Researcher: What surface does this two-helix minibinder cover?

Modeller: A largely hydrophobic patch of helices, strands and loops on an SRPBCC family protein from Actinomycetota. All structures and outcomes here are predictions, untested by experiment.

Researcher: The target is: MTDTPALTLRFDFDWQPSYRRAAWPFGITPRRAWVEVGDVQLTVRFGPWTLSSALDNVTGTDVTGPYAFVKTAGPPHLSFSDRGITFATNGERGLCVSFRDPVPGIDPTRRIRHPGATLTVQDVDGLARALSPRSS

The starting binder is: SEERREFLRAALEIIASWLRILDRAERRLRRSGGGSPESERSIEELRRELEAEYRFLRRILEEADQ

A model of the two together, with the target as the first chain:
């Protein structure tokens, strides 16, 4: 039987210098921030934080932006109105990923769950395609 | 109601932990003498924002207490 590797697509964040400076106190660096789409799971690493979801839990995506620096730089930004979480590294564009069942992210006690996550990756369109359902 | 109160308490704890992270970062920059004006201004701006959010959410939690 041939070794069949699980296809894992890696998406790096798109870093603007001002965002990079605001992020370093929280341990968020380009090396410790990425998005992976595997066979069945989406995984987001953002410094000390990890957010994961099953791919069949993703209900849709939207391209969003621009973003105000003051509201998105530094630690992940929690929306208090809808509990969405934003992992921003630039103020231009990102992909907002929606979840059917909210997932934990920044709360180590798992009391806060996020129905969506915004990810400012370099290849926004590629991530959107990777999260789209495939039909045969 | 109770779910909203639990959310607000968790959010306040997270903000408090982030403020402690900023305090430690500021102390490191002061001791090393290596902080740039931009870095020091960024930490102060973030602190001001987080403190304002902390006060806002605490006020909302107190109102939810009836």

What does E26L do in helix 1?

Modeller: It is predicted to be beneficial and becomes the incumbent, the design that further edits build on. Neither side chain steadily touches the target, so the effect may be indirect: binder A25 and I43 now reach target W24, and binder S39 reaches target R21.

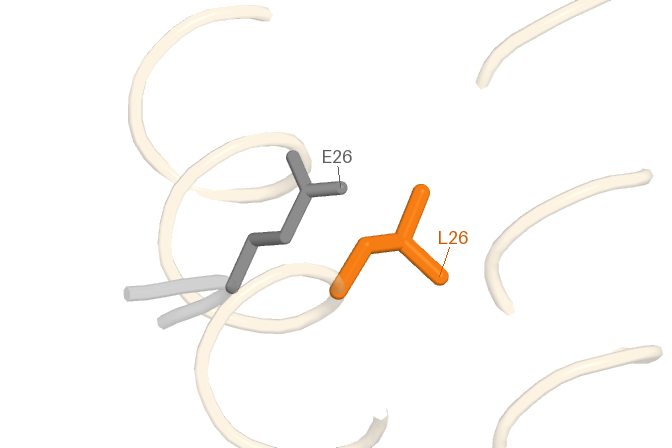
E26L, with no target residue near enough to draw; close-ups show old side chains gray, new ones orange and target residues blue. Here and below, any dashes link polar atoms that lie close in one sampled model; some don't hold up in repeat predictions, and the text doesn't count them.

Researcher: And W18I/E53W, one edit in each helix?

Modeller: The modelled interaction gets much weaker, with no reliable placement. Binder W18 lies against target F26, W49, P75, P76 and I106. Isoleucine may fill that space poorly, though E53W could also be responsible.

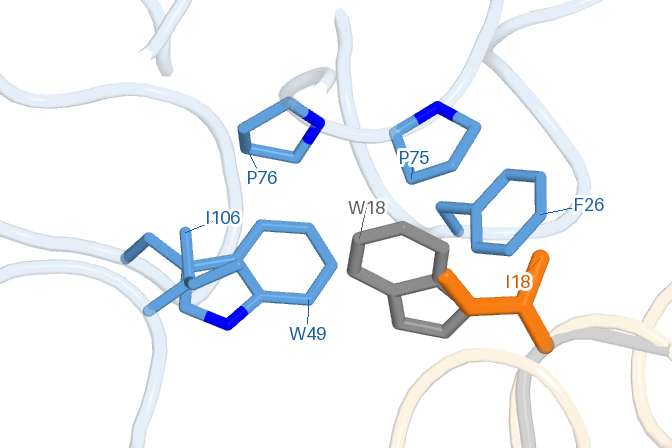
W18I, overlaid on the earlier pose, with target F26, W49, P75, P76 and I106.

Researcher: What about E49L/L57V in helix 2?

Modeller: It is predicted to be neutral, so the incumbent stays. Leucine still touches target V70 but gives up the salt bridge to K71, while valine keeps the contact with target F80.

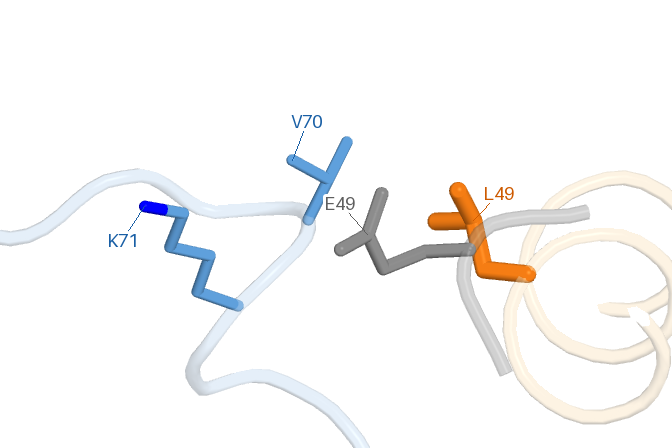
E49L with target V70 and K71.

Researcher: S39Y/F56R, in the same helix?

Modeller: The modelled interaction gets stronger, and both edits carry forward. Like serine, tyrosine rests against target R21, but it adds a hydrogen bond to that residue's backbone. Binder position 56 makes no steady contact either way, although its contribution cannot be separated.

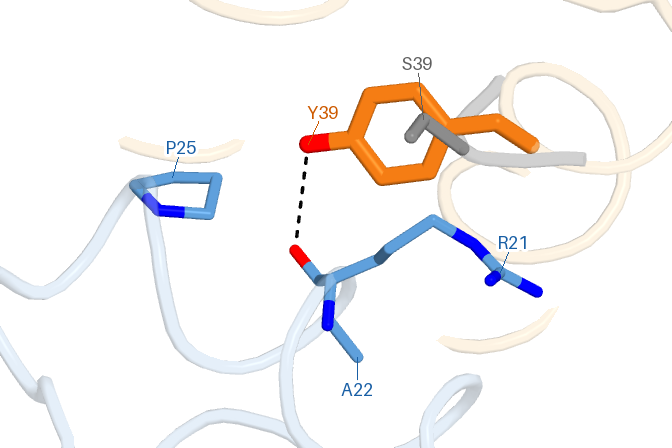
S39Y with target R21, A22 and P25.

Researcher: How does W18F/I21T fare in helix 1?

Modeller: This variant is predicted to be beneficial and becomes the incumbent. Phenylalanine keeps tryptophan's contacts except target P76, threonine stays against target P25 and F26, and binder A11 gains target F80. The smaller pair may let the helix settle better.

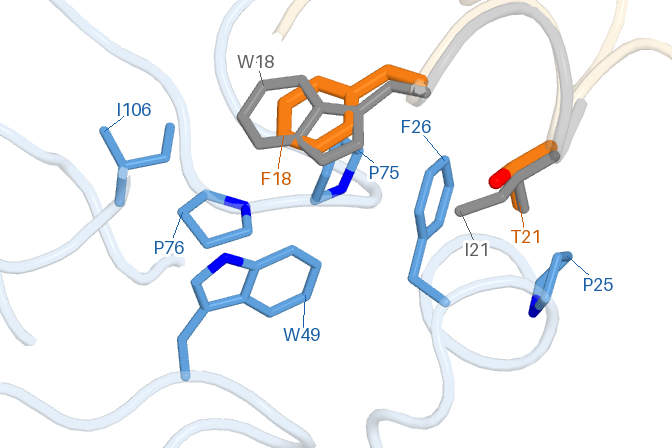
W18F/I21T with target P25, F26, W49, P75, P76 and I106.

Researcher: I14K/L46I?

Modeller: It is predicted to be strongly deleterious, leaving the pose uncertain. Binder I14 contacts target I106 and D107; binder L46, in helix 2, contacts target F69, V70 and A73. Burying a charge or shifting a side-chain branch could disrupt this packing.

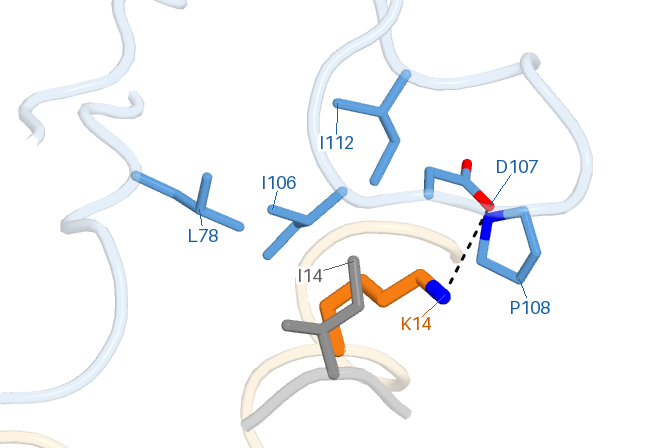
I14K with target L78, I106, D107 and I112.

Researcher: F18R/E53D?

Modeller: The modelled interaction gets far weaker, and no dependable pose emerges. Arginine probably suits the hydrophobic site around target F26 and W49 poorly, while aspartate may fall short of target F80, which binder E53 touches.

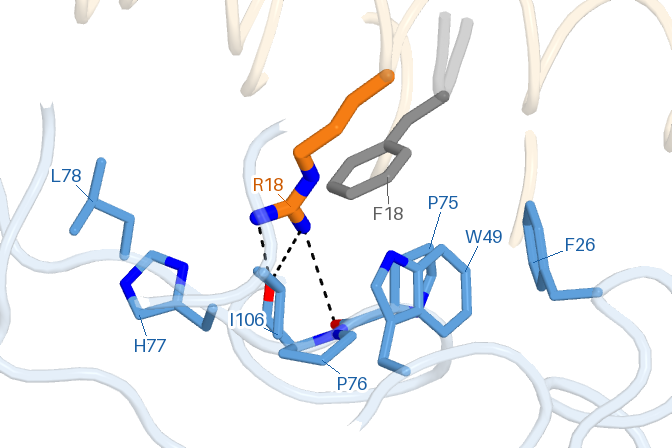
F18R with target F26, W49, P75 and I106.

Researcher: What happens with F18L/E49R?

Modeller: The modelled interaction gets weaker. Leucine loses target I106. Arginine trades the salt bridge with target K71 for hydrogen bonds to the backbone of V70, K71 and A73, which apparently do not offset the combined losses.

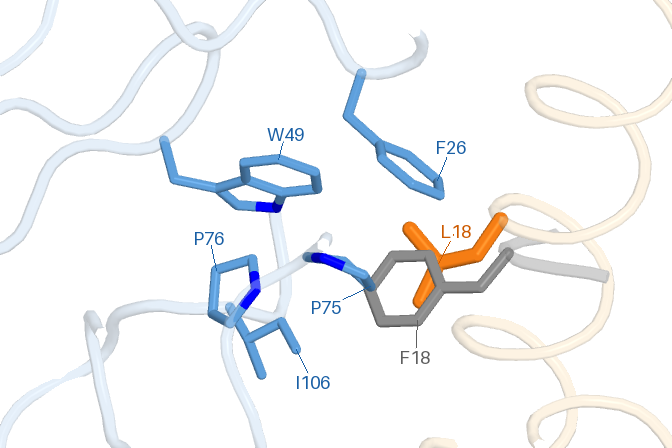
F18L with target F26, W49, P75 and I106.

Researcher: A10W/Y39L?

Modeller: That pair is predicted to be highly deleterious, and the binder cannot be placed reliably. Tryptophan may crowd target R111 and I112, where alanine fits, and leucine cannot make tyrosine's hydrogen bond.

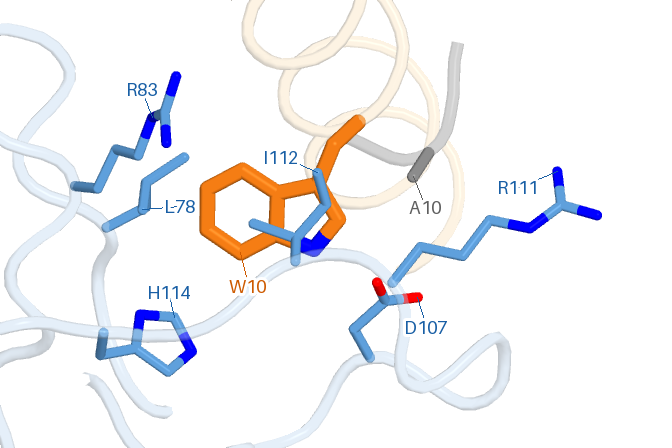
A10W with target D107, R111 and I112.

Researcher: And I14V/Y39F?

Modeller: It is predicted to be deleterious. Valine retains target I106 and D107. Phenylalanine touches target R21 and W24 but lacks the hydroxyl for the backbone hydrogen bond. That loss, or valine's smaller size, could account for the result.

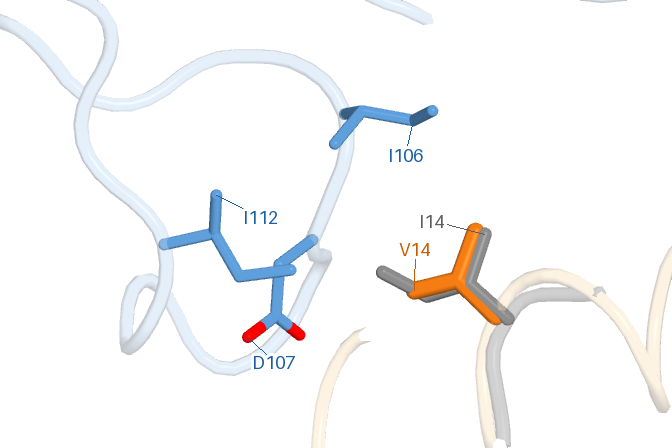
I14V with target I106, D107 and I112.

Researcher: What does T21Y do alone?

Modeller: The modelled interaction gets much weaker, with no trustworthy pose. Threonine sits against target P25 and F26, and the starting isoleucine also fits there, so an aromatic ring is probably too bulky.

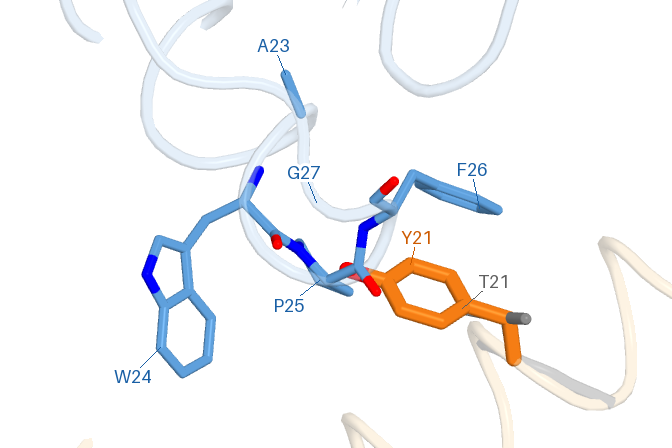
T21Y, overlaid on the earlier pose, with target A23, W24, P25, F26 and G27.

Researcher: And I14Q/T21Y?

Modeller: This too is predicted to be strongly deleterious, with placement uncertain. Tyrosine alone does similar damage, so the variant says little about glutamine replacing isoleucine beside target I106.

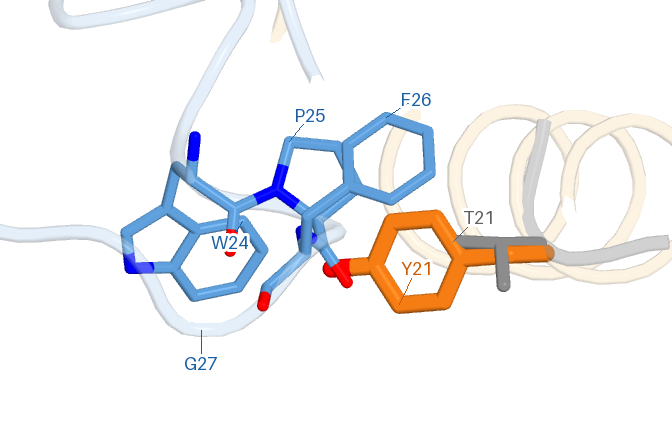
T21Y, overlaid on the earlier pose, with target W24, P25, F26 and G27.

Researcher: A11I/E13Y, in helix 1?

Modeller: The modelled interaction gets far weaker. Isoleucine touches target L78 as well as F80, but tyrosine forfeits the salt bridge to target R111. Binder F7 also loses target L78, and binder A10 loses target R111, suggesting that the helix shifts.

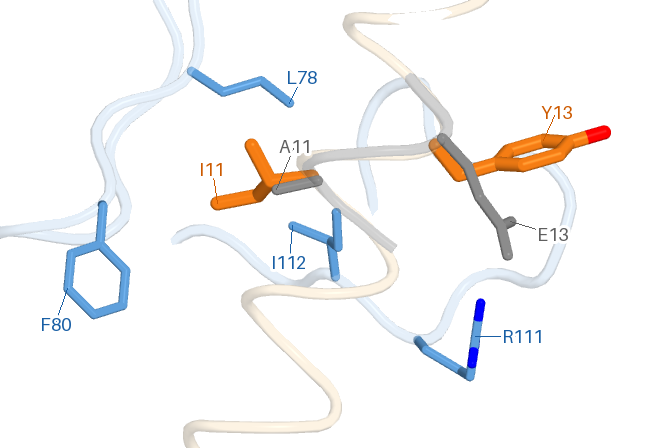
A11I/E13Y with target L78, F80, R111 and I112.

Researcher: F7V/S42I, across both helices?

Modeller: It is predicted to be very deleterious, without a convincing pose. Binder F7 spans target L78, F80, R83 and I112, which valine may be too small to cover. Isoleucine also adds bulk where serine meets target F69.

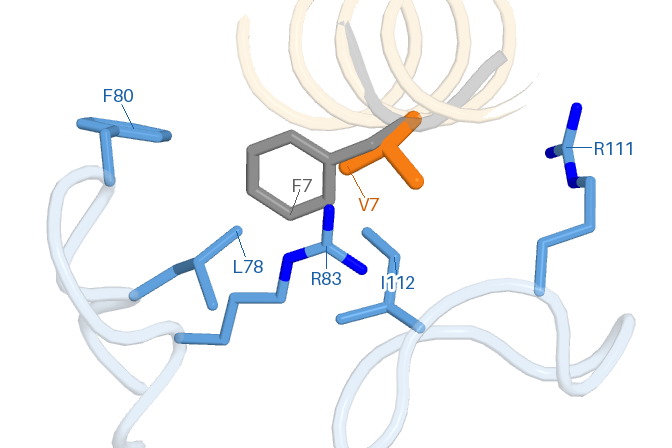
F7V, overlaid on the earlier pose, with target L78, F80, R83 and I112.

Researcher: L22R/E53S?

Modeller: The modelled interaction gets much weaker, and the arrangement is unresolved. Binder L22, in helix 1, touches target F26, and binder E53 touches target F80. Placing charge by one ring or withdrawing from the other could be costly.

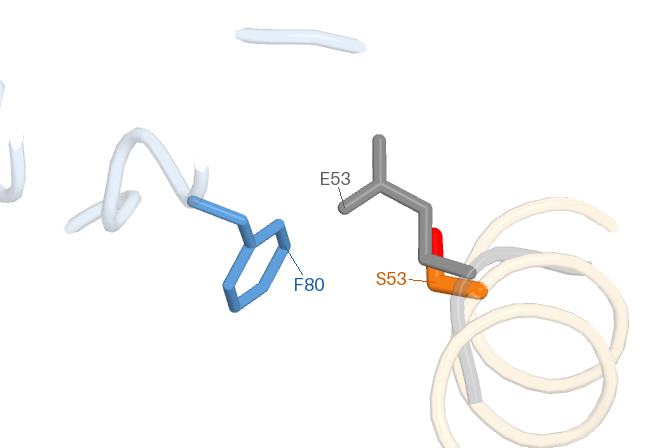
E53S, overlaid on the earlier pose, with target F80.

Researcher: How about F7I/L57P?

Modeller: It is predicted to be neutral and is not kept. Isoleucine retains only target R83, proline still touches target F80, and binder E6 replaces E13 in pairing with target R111. The contacts do not explain why lost packing and a proline within a helix are tolerated.

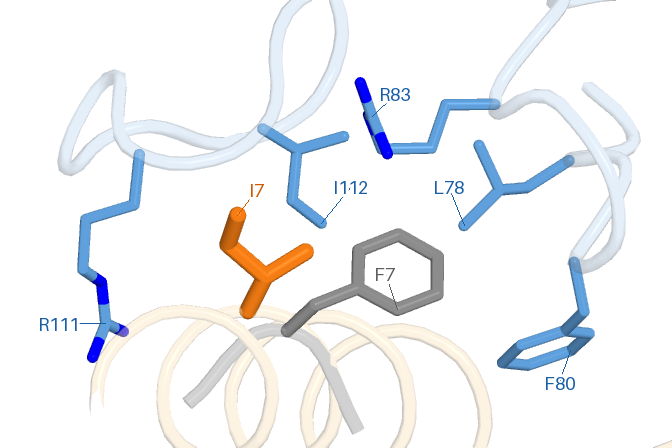
F7I with target L78, F80, R83, R111 and I112.

Researcher: E45D/L46F, in helix 2?

Modeller: The modelled interaction gets far weaker. Aspartate loses a glancing contact with target V70. Phenylalanine leaves target F69 and V70 for A22, G74 and P75, while binder S42 also loses target F69. The ring may displace the helix, but neither edit is isolated.

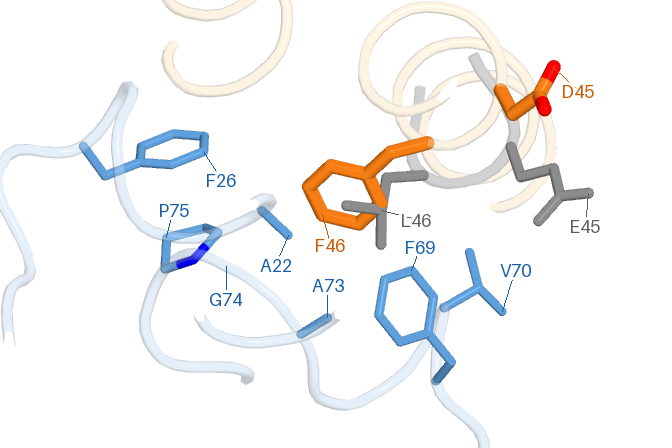
E45D/L46F with target A22, F69, V70, A73, G74 and P75.

Researcher: A10I/S42D?

Modeller: It is predicted to be beneficial and becomes the incumbent. Isoleucine keeps alanine's contacts with target R111 and I112 and adds D107, perhaps filling spare room by that loop. Aspartate, like serine, meets target F69. The salt bridge to target R111 passes from binder E13 to E6.

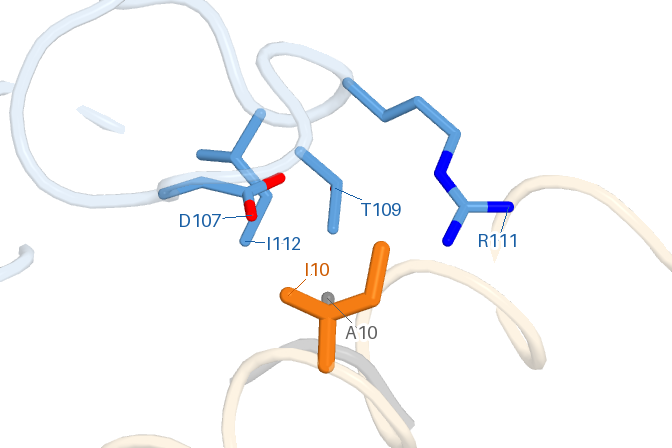
A10I with target D107, T109, R111 and I112.

Researcher: L46A/E53D?

Modeller: The modelled interaction gets much weaker, with no secure placement. Both side chains shorten, plausibly removing leucine's packing against target V70 and A73 and glutamate's against target F80.

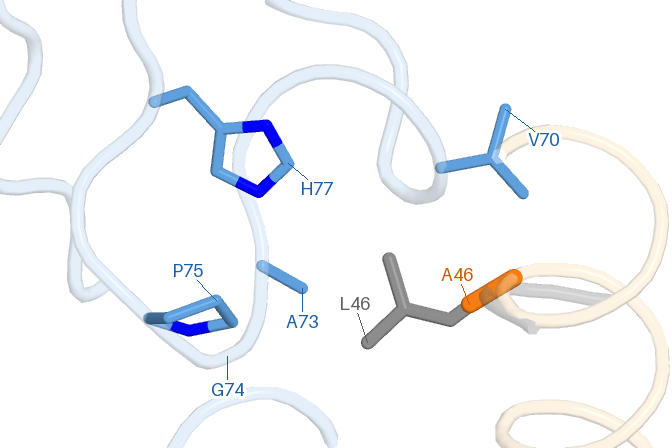
L46A, overlaid on the earlier pose, with target V70, A73, G74 and P75.

Researcher: Where does that leave the design?

Modeller: The best design carries A10I/W18F/I21T/E26L/S39Y/S42D/F56R. Its modelled interaction is far stronger than the starting binder's, and its interface is confidently predicted.

Its sequence is: SEERREFLRIALEIIASFLRTLDRALRRLRRSGGGSPEYERDIEELRRELEAEYRRLRRILEEADQ

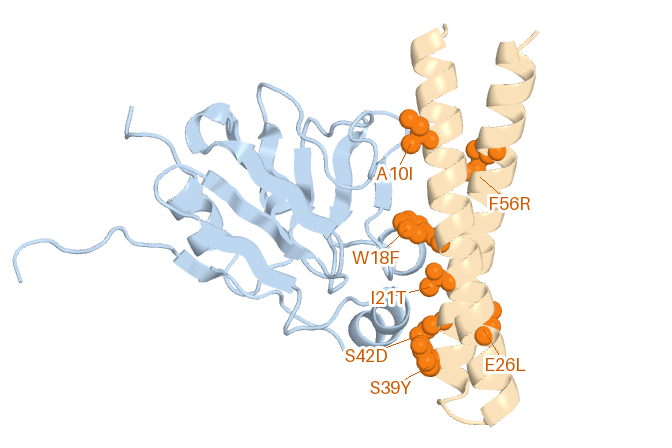
The final complex, with the target pale blue, the binder pale orange and side chains that differ from the start as orange spheres.

Researcher: What does this target want from a binder?

Modeller: The predictions favor a hydrophobic face of closely matched size on helix 1. Binder F7, I10 and I14 cover target L78, F80 and the loop from I106 to I112, with a glutamate nearby for target R111. Binder F18 supplies a ring for target F26, W49, P75 and I106, while compact binder T21 fits against target P25 and F26.

On helix 2, they favor tyrosine at 39 for the backbone of target R21, leucine at 46 against target V70 and A73, and enough reach at 53 for target F80. Binder E49 pairs with target K71, though that bridge appears dispensable.

The clearest thing to avoid is tyrosine at binder position 21. Paired edits also argue, less directly, against positive charge at binder positions 14, 18 and 22, tryptophan at 10, removing the hydroxyl at 39, and reshaping the leucine at 46.